The target is a LuxR C-terminal-related transcriptional regulator from Atopobiaceae.

Target sequence, possibly a single domain of the protein: MTLPGASRRAWGGEDGAAFGGGLPRPSGSSREEALDTYIEKLGLTAREAEVCGLLLSTDLGVQEIADEIFISRRVAQRHIAAIYEKAEVTTRLGLYRDFVAWFDEGAN

Starting nanobody, numbered sequentially along the chain: EVQLQASGGGLVQAGGSLRLSCAASRSSGRIIYTGWYRQAPGKQRELVASILRNGNTDYPDSVKGRFAISRDNAENTVYLQMNSLKPEDTAVYYCNTLDSRGRRFWGQGTQVTVSS

Predicted structure:
Amino acid sequence: MTLPGASRRAWGGEDGAAFGGGLPRPSGSSREEALDTYIEKLGLTAREAEVCGLLLSTDLGVQEIADEIFISRRVAQRHIAAIYEKAEVTTRLGLYRDFVAWFDEGAN
Amino acid sequence: EVQLQASGGGLVQAGGSLRLSCAASRSSGRIIYTGWYRQAPGKQRELVASILRNGNTDYPDSVKGRFAISRDNAENTVYLQMNSLKPEDTAVYYCNTLDSRGRRFWGQGTQVTVSS
Repeated sequence: MTLPGASRRAWGGEDGAAFGGGLPRPSGSSREEALDTYIEKLGLTAREAEVCGLLLSTDLGVQEIADEIFISRRVAQRHIAAIYEKAEVTTRLGLYRDFVAWFDEGAN
Repeated sequence: EVQLQASGGGLVQAGGSLRLSCAASRSSGRIIYTGWYRQAPGKQRELVASILRNGNTDYPDSVKGRFAISRDNAENTVYLQMNSLKPEDTAVYYCNTLDSRGRRFWGQGTQVTVSS
């Protein structure tokens, strides 16, 4: 994989991932925009985004989330499963940790 | 504090059109999701349209092709264009927002009545 840059010093900086390995900071670089950019990063549908927001910002359980947005528990569980699959996590704590990592990368 | 103003309801004959609006007064966070819900007497509230800040929309089959949600980029206002209205669309319509901090807000309802 060849990349431009590192220029006249040919000592591997251009082939390495050192400067190109991190994700760019999210636009705005603020806590208030972190959820928006996280939703976009995951490619969530509008309904999944609504559920994701509740998962990350409240302590509501699955039935309570279902009640809040007027769907069945089974439908809520399907949205949650899709979110977990897209985020490559298996638990709500995992999702929260992935979100925090995303936010921290934006701050770095 | 965020205050949502839902308006545009009224009485219309079947086949007619109405445009609802949902305006947010102010928010400490960006609004990332807006949903329109409706509730007919004796029925459970249901989603009829939603839009993300990035423009992605979602509609149930019952209104797909007849309803269109849109966002005014210059204002904190979301619109629901309802065309080809049917008597079964009669309900109180509510808007709901989710901001970038994960806070949810509901507007007051606006009545839509479609006469046959």

All structures and binding effects here are computed, not measured, and may be mistaken.

The first trial, R30F in the binder's CDR1, ranks about level with the starting design. Arg30 forms salt bridges with the target's Glu33 and Asp36, whereas the phenylalanine simply lies against target Glu32. Elsewhere the binder's Leu98 gains contact with Glu50, while its Tyr33 leaves Ala46 and its Arg101 loses a salt bridge to Glu32. Arginine looks the natural partner for this acidic helix, but its charge appears dispensable here. The starting design remains the incumbent.

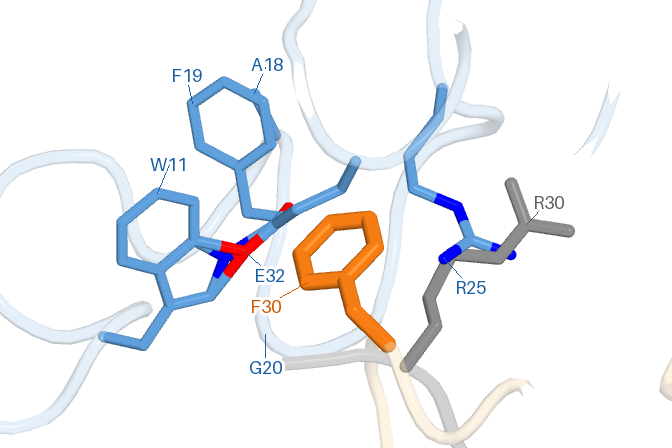
R30F near target Phe19 and Glu32, with the old binder laid onto the new pose; the old side chain is gray, the new one orange and the target's residues blue. Each close-up shows one of several predicted models, with close polar atoms joined by dashes; some don't hold up in repeat predictions, and the text doesn't count them.

Trial 2 combines S28N in CDR1, R53W in CDR2 and G102V in CDR3, and is expected to be a weaker binder. In the incumbent, Ser28 and Arg53 only graze the target's Glu32 and Asp36, respectively, while the backbone of Gly102 hydrogen bonds to target Ser57. The variant cannot be placed reliably, so there are no new contacts to read. A branched valine may fit poorly where glycine brings the backbone close to the target, but the bulky tryptophan could equally be responsible.

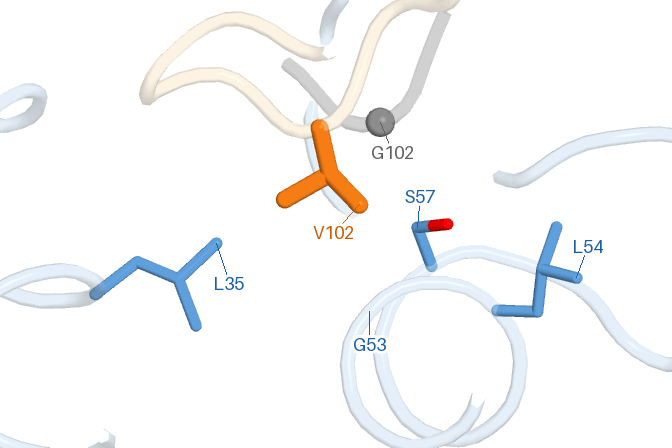
G102V, shown with target Leu35, Gly53, Leu54 and Ser57.

S28N alone, in trial 3, leaves predicted binding essentially unchanged. The serine's marginal contact with target Glu32 gives way to an asparagine with no consistent partner. That suggests the previous setback owes more to position 53, position 102 or both. The incumbent stays.

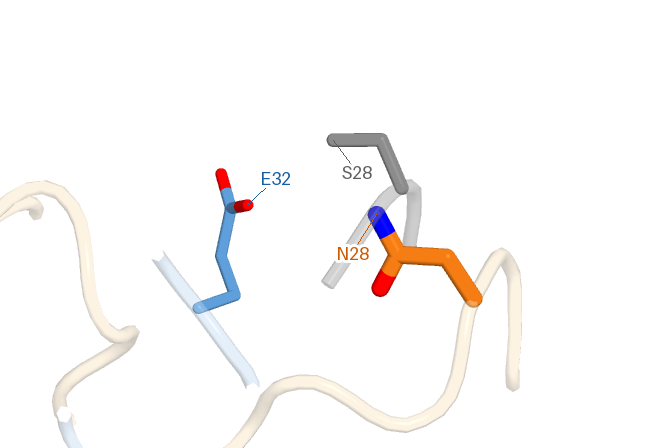
S28N beside target Glu32.

In trial 4, the CDR2 substitution D58V is computed to be strongly unfavorable. Asp58 merely brushes the target's Ala46 and Arg47, yet with valine there the model finds no dependable binding mode. So light a contact does not explain so large an effect. The carboxylate may complement Arg47 at a distance, or help organize the binder's own structure.

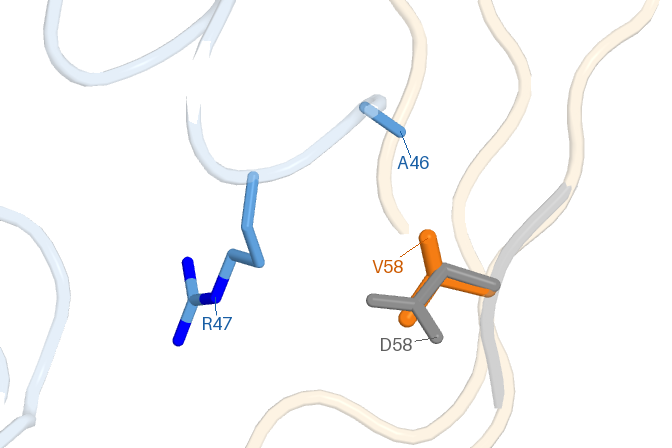
D58V near target Ala46 and Arg47, with the variant laid onto the earlier design's pose.

Trial 5 brings together Y33P, R53Y and G102Y, and ranks far worse than the incumbent. Tyr33 in CDR1 rests against the target's Ala46 and Glu50 and hydrogen bonds to the latter. Proline can supply neither that ring surface nor the hydroxyl, and it constrains the backbone. Meanwhile, large rings replace Arg53 near target Asp36 and Gly102 next to target Ser57. The variant's placement is too uncertain to interpret, and any of the three substitutions could be at fault.

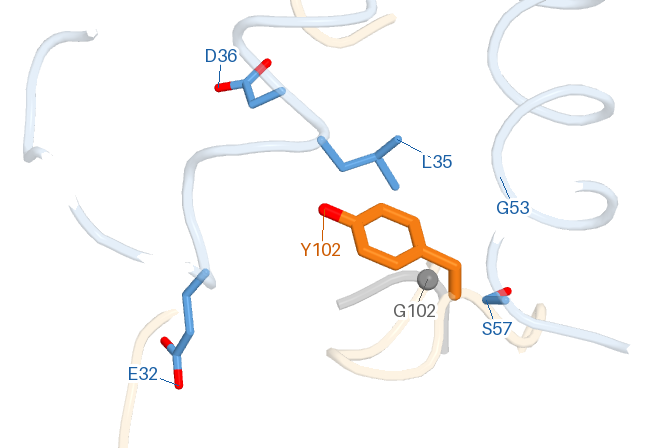
G102Y among target Leu35, Asp36, Gly53 and Ser57, with the variant laid onto the earlier design's pose.

D58N, trial 6, is predicted to diminish binding sharply. Again no trustworthy complex emerges to compare with the aspartate's glancing contacts with target Ala46 and Arg47. Asparagine keeps nearly the same size and shape and is still polar, so the valine result is unlikely to be just a matter of branching or greasiness. What both variants lack is the negative charge, which I take to be the important feature.

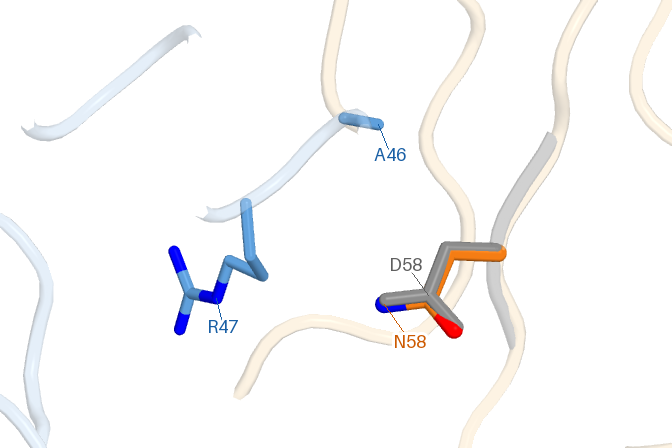
D58N near target Ala46 and Arg47, with the variant laid onto the earlier design's pose.

Trial 7 makes N56T in CDR2, which ranks better and becomes the incumbent. Asn56 skims the target's Leu44, and Thr56 instead skims Ala46. Threonine's methyl group may suit this small nonpolar patch, or its branching may steady the local backbone, but the contacts are too slight to account for the gain.

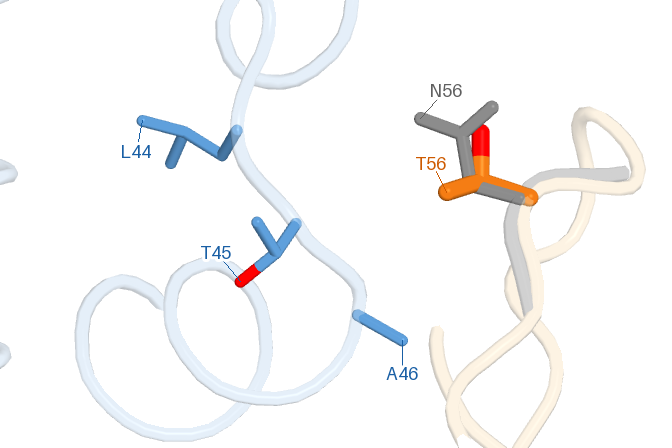
N56T beside target Leu44, Thr45 and Ala46, with the old binder laid onto the new pose.

With Y33W, trial 8 is expected to be a stronger binder. In the incumbent, Tyr33 leans on target Glu50 and hydrogen bonds to it. As the binder shifts, the tryptophan covers both Ala46 and Glu50 and hydrogen bonds to the backbone of Ala46. The indole offers a broader face along with an NH donor, and a backbone acceptor is a more fixed partner than a flexible glutamate, so the ring plausibly seats more firmly on this helix. Trp33 is carried forward along with Thr56.

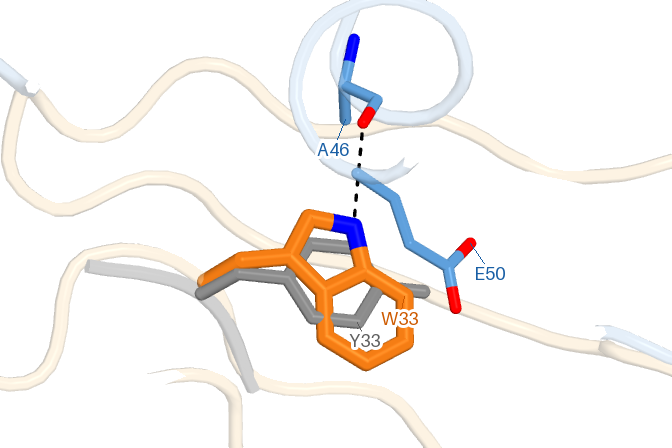
Y33W against target Ala46 and Glu50, with the old binder laid onto the new pose.

Trial 9 introduces G29T in CDR1 with L52I and R53S in CDR2, and the set is computed to be favorable. Position 29 has no lasting contact with the target as either glycine or threonine. Ile52 sits against the target's Ala46 and Ala49 just as the leucine did, keeping a hydrophobic side chain over these small nonpolar residues. Arg53, which by now forms a salt bridge with target Asp36, yields to a serine that hydrogen bonds to the same aspartate, and the binder moves somewhat. A short donor may allow a closer approach, though the credit cannot be divided among the three. All of them enter the incumbent.

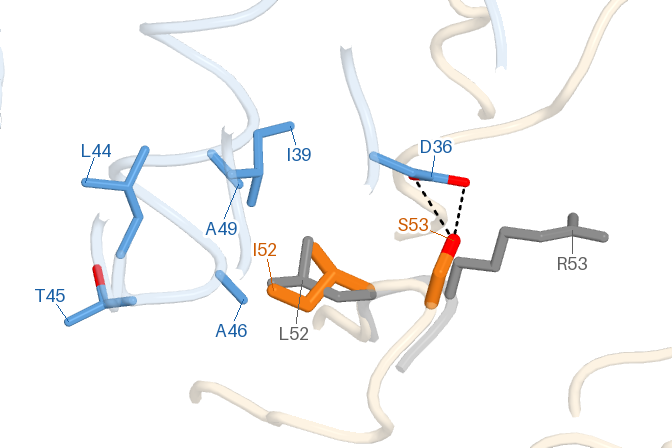
L52I and R53S, shown with target Asp36, Ile39, Ala46 and Ala49.

Trial 10, which pairs S28N with the CDR3 substitutions D99A and S100Y, ranks much worse. Position 28 only grazes target Glu32 before and after, and neither Asp99 nor Ala99 engages the target steadily. Ser100 lies against Glu32 and makes a backbone hydrogen bond to target Ser57. Tyr100 keeps the Glu32 contact and reaches target Arg31, hydrogen bonding to it, but the bond to Ser57 is gone and the binder's Ile32 comes away from Asp36. The new ring may be disturbing its neighbors, although removing Asp99 could also unsettle the loop.

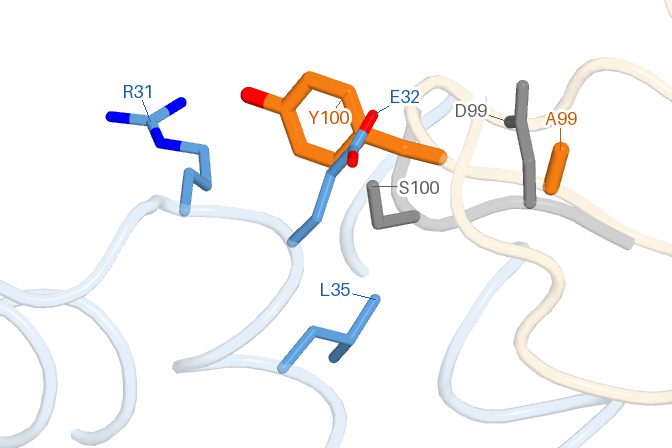
S100Y and D99A, shown with target Arg31, Glu32 and Leu35.

On its own, in trial 11, S100Y is still predicted to diminish binding greatly. This time the tyrosine preserves the serine's backbone bond to target Ser57 and its contact with Glu32, and adds Leu35. Yet the binder's Ile32 again loses Asp36. Since Ile32 addresses the same stretch of helix, I suspect the two side chains compete for room in this version of the binder.

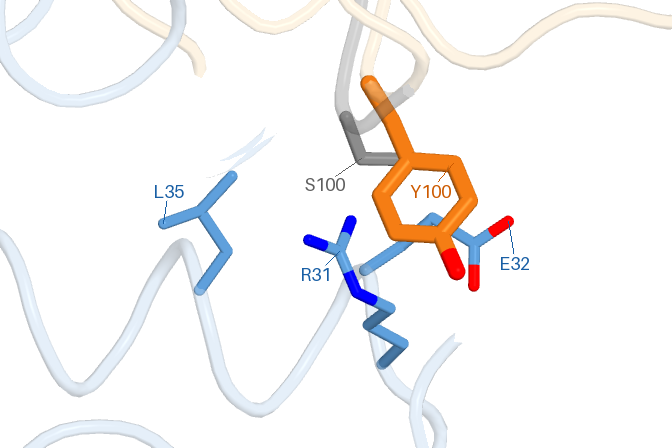
S100Y beside target Arg31, Glu32 and Leu35.

N54P in CDR2, trial 12, is computed to be highly unfavorable. The proline presses against target Glu40, which the asparagine hardly reached. The binder also shifts, bringing its Arg104 onto Leu54 but breaking the salt bridge between its Arg30 and Glu33. Proline removes a backbone NH and restricts the turn, so a distorted loop may cost more than the added contacts return. The design from trial 9 remains the incumbent.

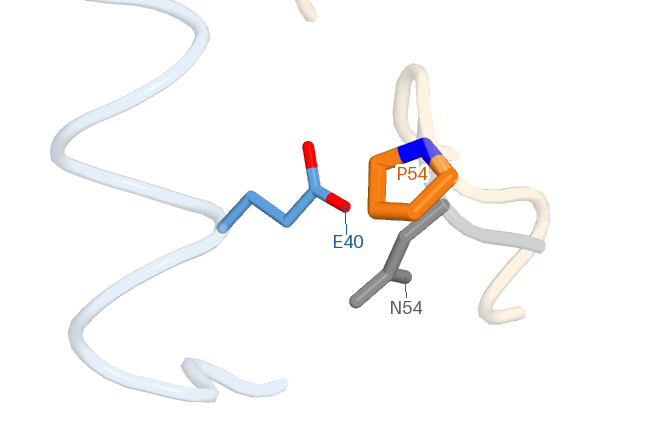
N54P next to target Glu40.

Trial 13 combines I32L, S100Y and R101S, and is predicted to boost binding substantially. The binder settles into a different position. Whereas Ile32 lay against the target's Leu35 and Asp36, Leu32 meets Ile39, a good hydrophobic match. Tyr100 now covers Leu35 and Asp36 as well as Glu32, hydrogen bonds to Asp36, and makes hydrogen bonds involving backbone atoms with Arg31 and Ser57. Position 101 stays peripheral, the arginine brushing Ser57 and the serine brushing Ser57 and Thr58. The binder's Arg30 moves its salt bridge from Glu33 to Glu32, its Tyr37 loses a hydrogen bond to Glu50, and its Leu98 leaves Gly53.

The tyrosine that was so costly alone thus occupies the surface that residue 32 has vacated, which fits the idea of competition for room. No variant separates I32L from R101S, however, so the gain belongs to the combination. All three are carried forward.

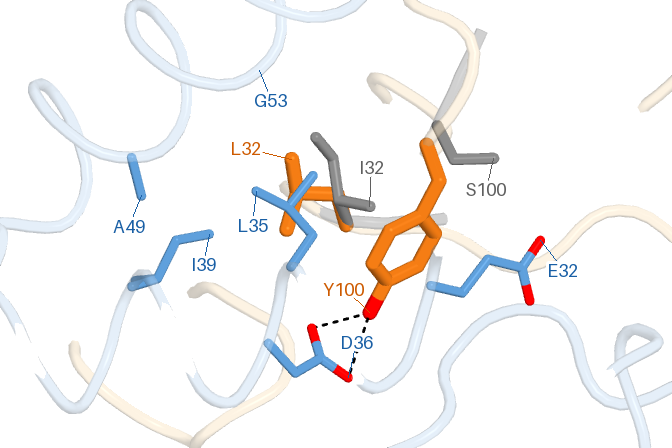
S100Y and I32L along target Glu32, Leu35, Asp36 and Ile39, with the old binder laid onto the new pose.

Trial 14 tests S27Y, S53H and L98H, and is expected to be a much weaker binder. Tyr27 in CDR1 gives up the serine's faint contact with target Gly16. His53 replaces the serine's hydrogen bond to Asp36 with bonds to that residue's backbone and to Glu40, and lies against Asp36 and Ile39. In CDR3, Leu98 rests on the target's Glu50 and Leu54, whereas His98 abandons Leu54 and hydrogen bonds to Glu50 and Glu68. As the binder shifts, its Tyr37 and Arg104 pick up bonds to the backbone of Ile69 and Glu68, respectively, and its Asn54 meets Glu40, but Arg104 loses its salt bridge to Glu50. The new polar contacts may not repay the lost hydrophobic contact and ion pair, though no substitution is isolated.

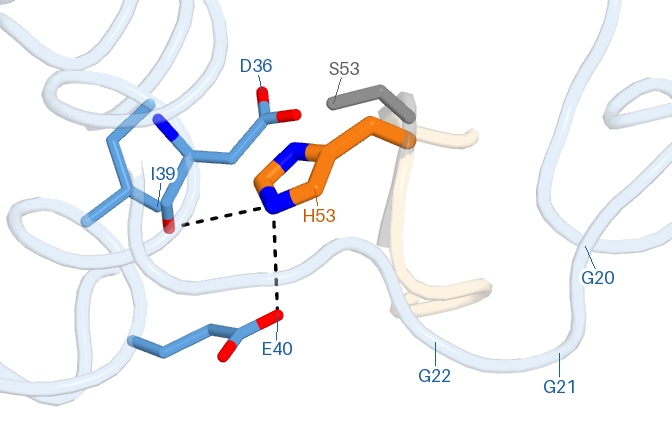
S53H, shown with target Asp36, Ile39 and Glu40.

Y100R, in trial 15, ranks far below the incumbent. The arginine retains the backbone-mediated bonds with target Arg31 and Ser57, still lies along Glu32 and Leu35, and forms a salt bridge with Asp36, with some movement of the binder. That looks attractive on an acidic helix, but it sacrifices the ring's packing against Asp36. A flat, rigid side chain probably fills this site better than a flexible charged one that is costly to strip of water.

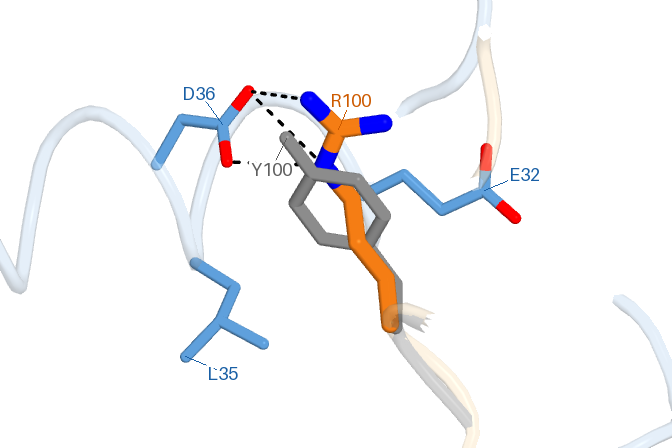
Y100R against target Glu32, Leu35 and Asp36, with the old binder laid onto the new pose.

In trial 16, S28V and T29S in CDR1, together with R104I in CDR3, are computed to be unfavorable. Neither CDR1 position holds a consistent target contact before or after. Arg104 forms salt bridges with the target's Glu50 and Glu68, while Ile104 can only nestle against Leu54 and Glu68. The binder shifts and its Tyr37 gains a hydrogen bond to the backbone of Ile69. Leaving the glutamates without their positive partner is the likeliest cost, although effects on CDR1 shape cannot be excluded.

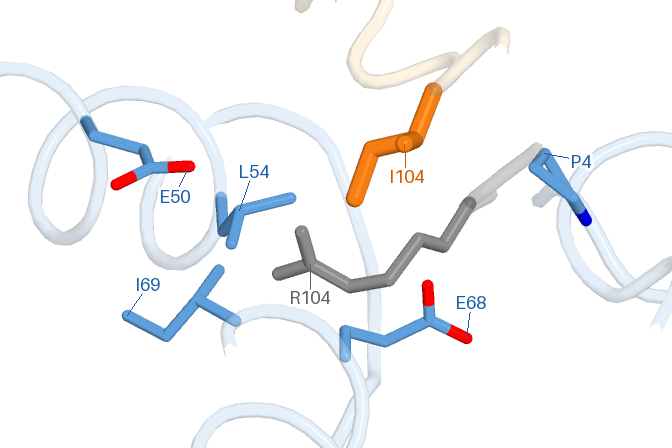
R104I among target Glu50, Leu54, Glu68 and Ile69.

The best design overall is the one from trial 13, carrying G29T, I32L, Y33W, L52I, R53S, N56T, S100Y and R101S. It ranks far better than the starting nanobody, and its interface is modelled with confidence.

Final sequence: EVQLQASGGGLVQAGGSLRLSCAASRSSTRILWTGWYRQAPGKQRELVASIISNGTTDYPDSVKGRFAISRDNAENTVYLQMNSLKPEDTAVYYCNTLDYSGRRFWGQGTQVTVSS

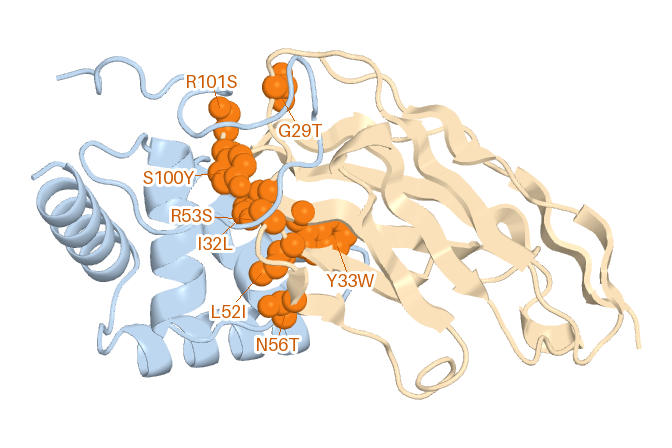
The whole final complex, with the target pale blue, the binder pale orange and the side chains that differ from the start as orange spheres.

The predictions favor a binder that covers the nonpolar parts of this target's acidic helices while offering hydrogen bonds alongside. At binder position 33 that means tryptophan, spanning target Ala46 and Glu50. At position 100 it means tyrosine over Glu32, Leu35 and Asp36, but only in the company of Leu32, which meets Ile39, and Ser101. The favored design also has aliphatic side chains at position 52, against Ala46 and Ala49, and at 98, against Glu50 and Leu54, with a small donor at 53 for Asp36 and threonine at 56. Charge appears most useful at Arg104, facing Glu50 and Glu68, and at Asp58, near Arg47, and less important at Arg30.

The framework takes part too, though these positions go untested. The binder's Tyr37, Arg45 and Trp106 surround target Phe70, and its Tyr37 and Leu47 engage Arg47. Its Ala24, Arg71 and Val78, together with Ile31 of CDR1, gather around Phe19 in a target loop.

The predictions argue against neutralizing Asp58, placing proline at 54, putting arginine at 100, or introducing Tyr100 without its accompanying substitutions. With less certainty, because they appear only in combinations, they also discourage rings at 53, larger residues in place of Gly102, proline at 33, histidine at 98 and the loss of Arg104.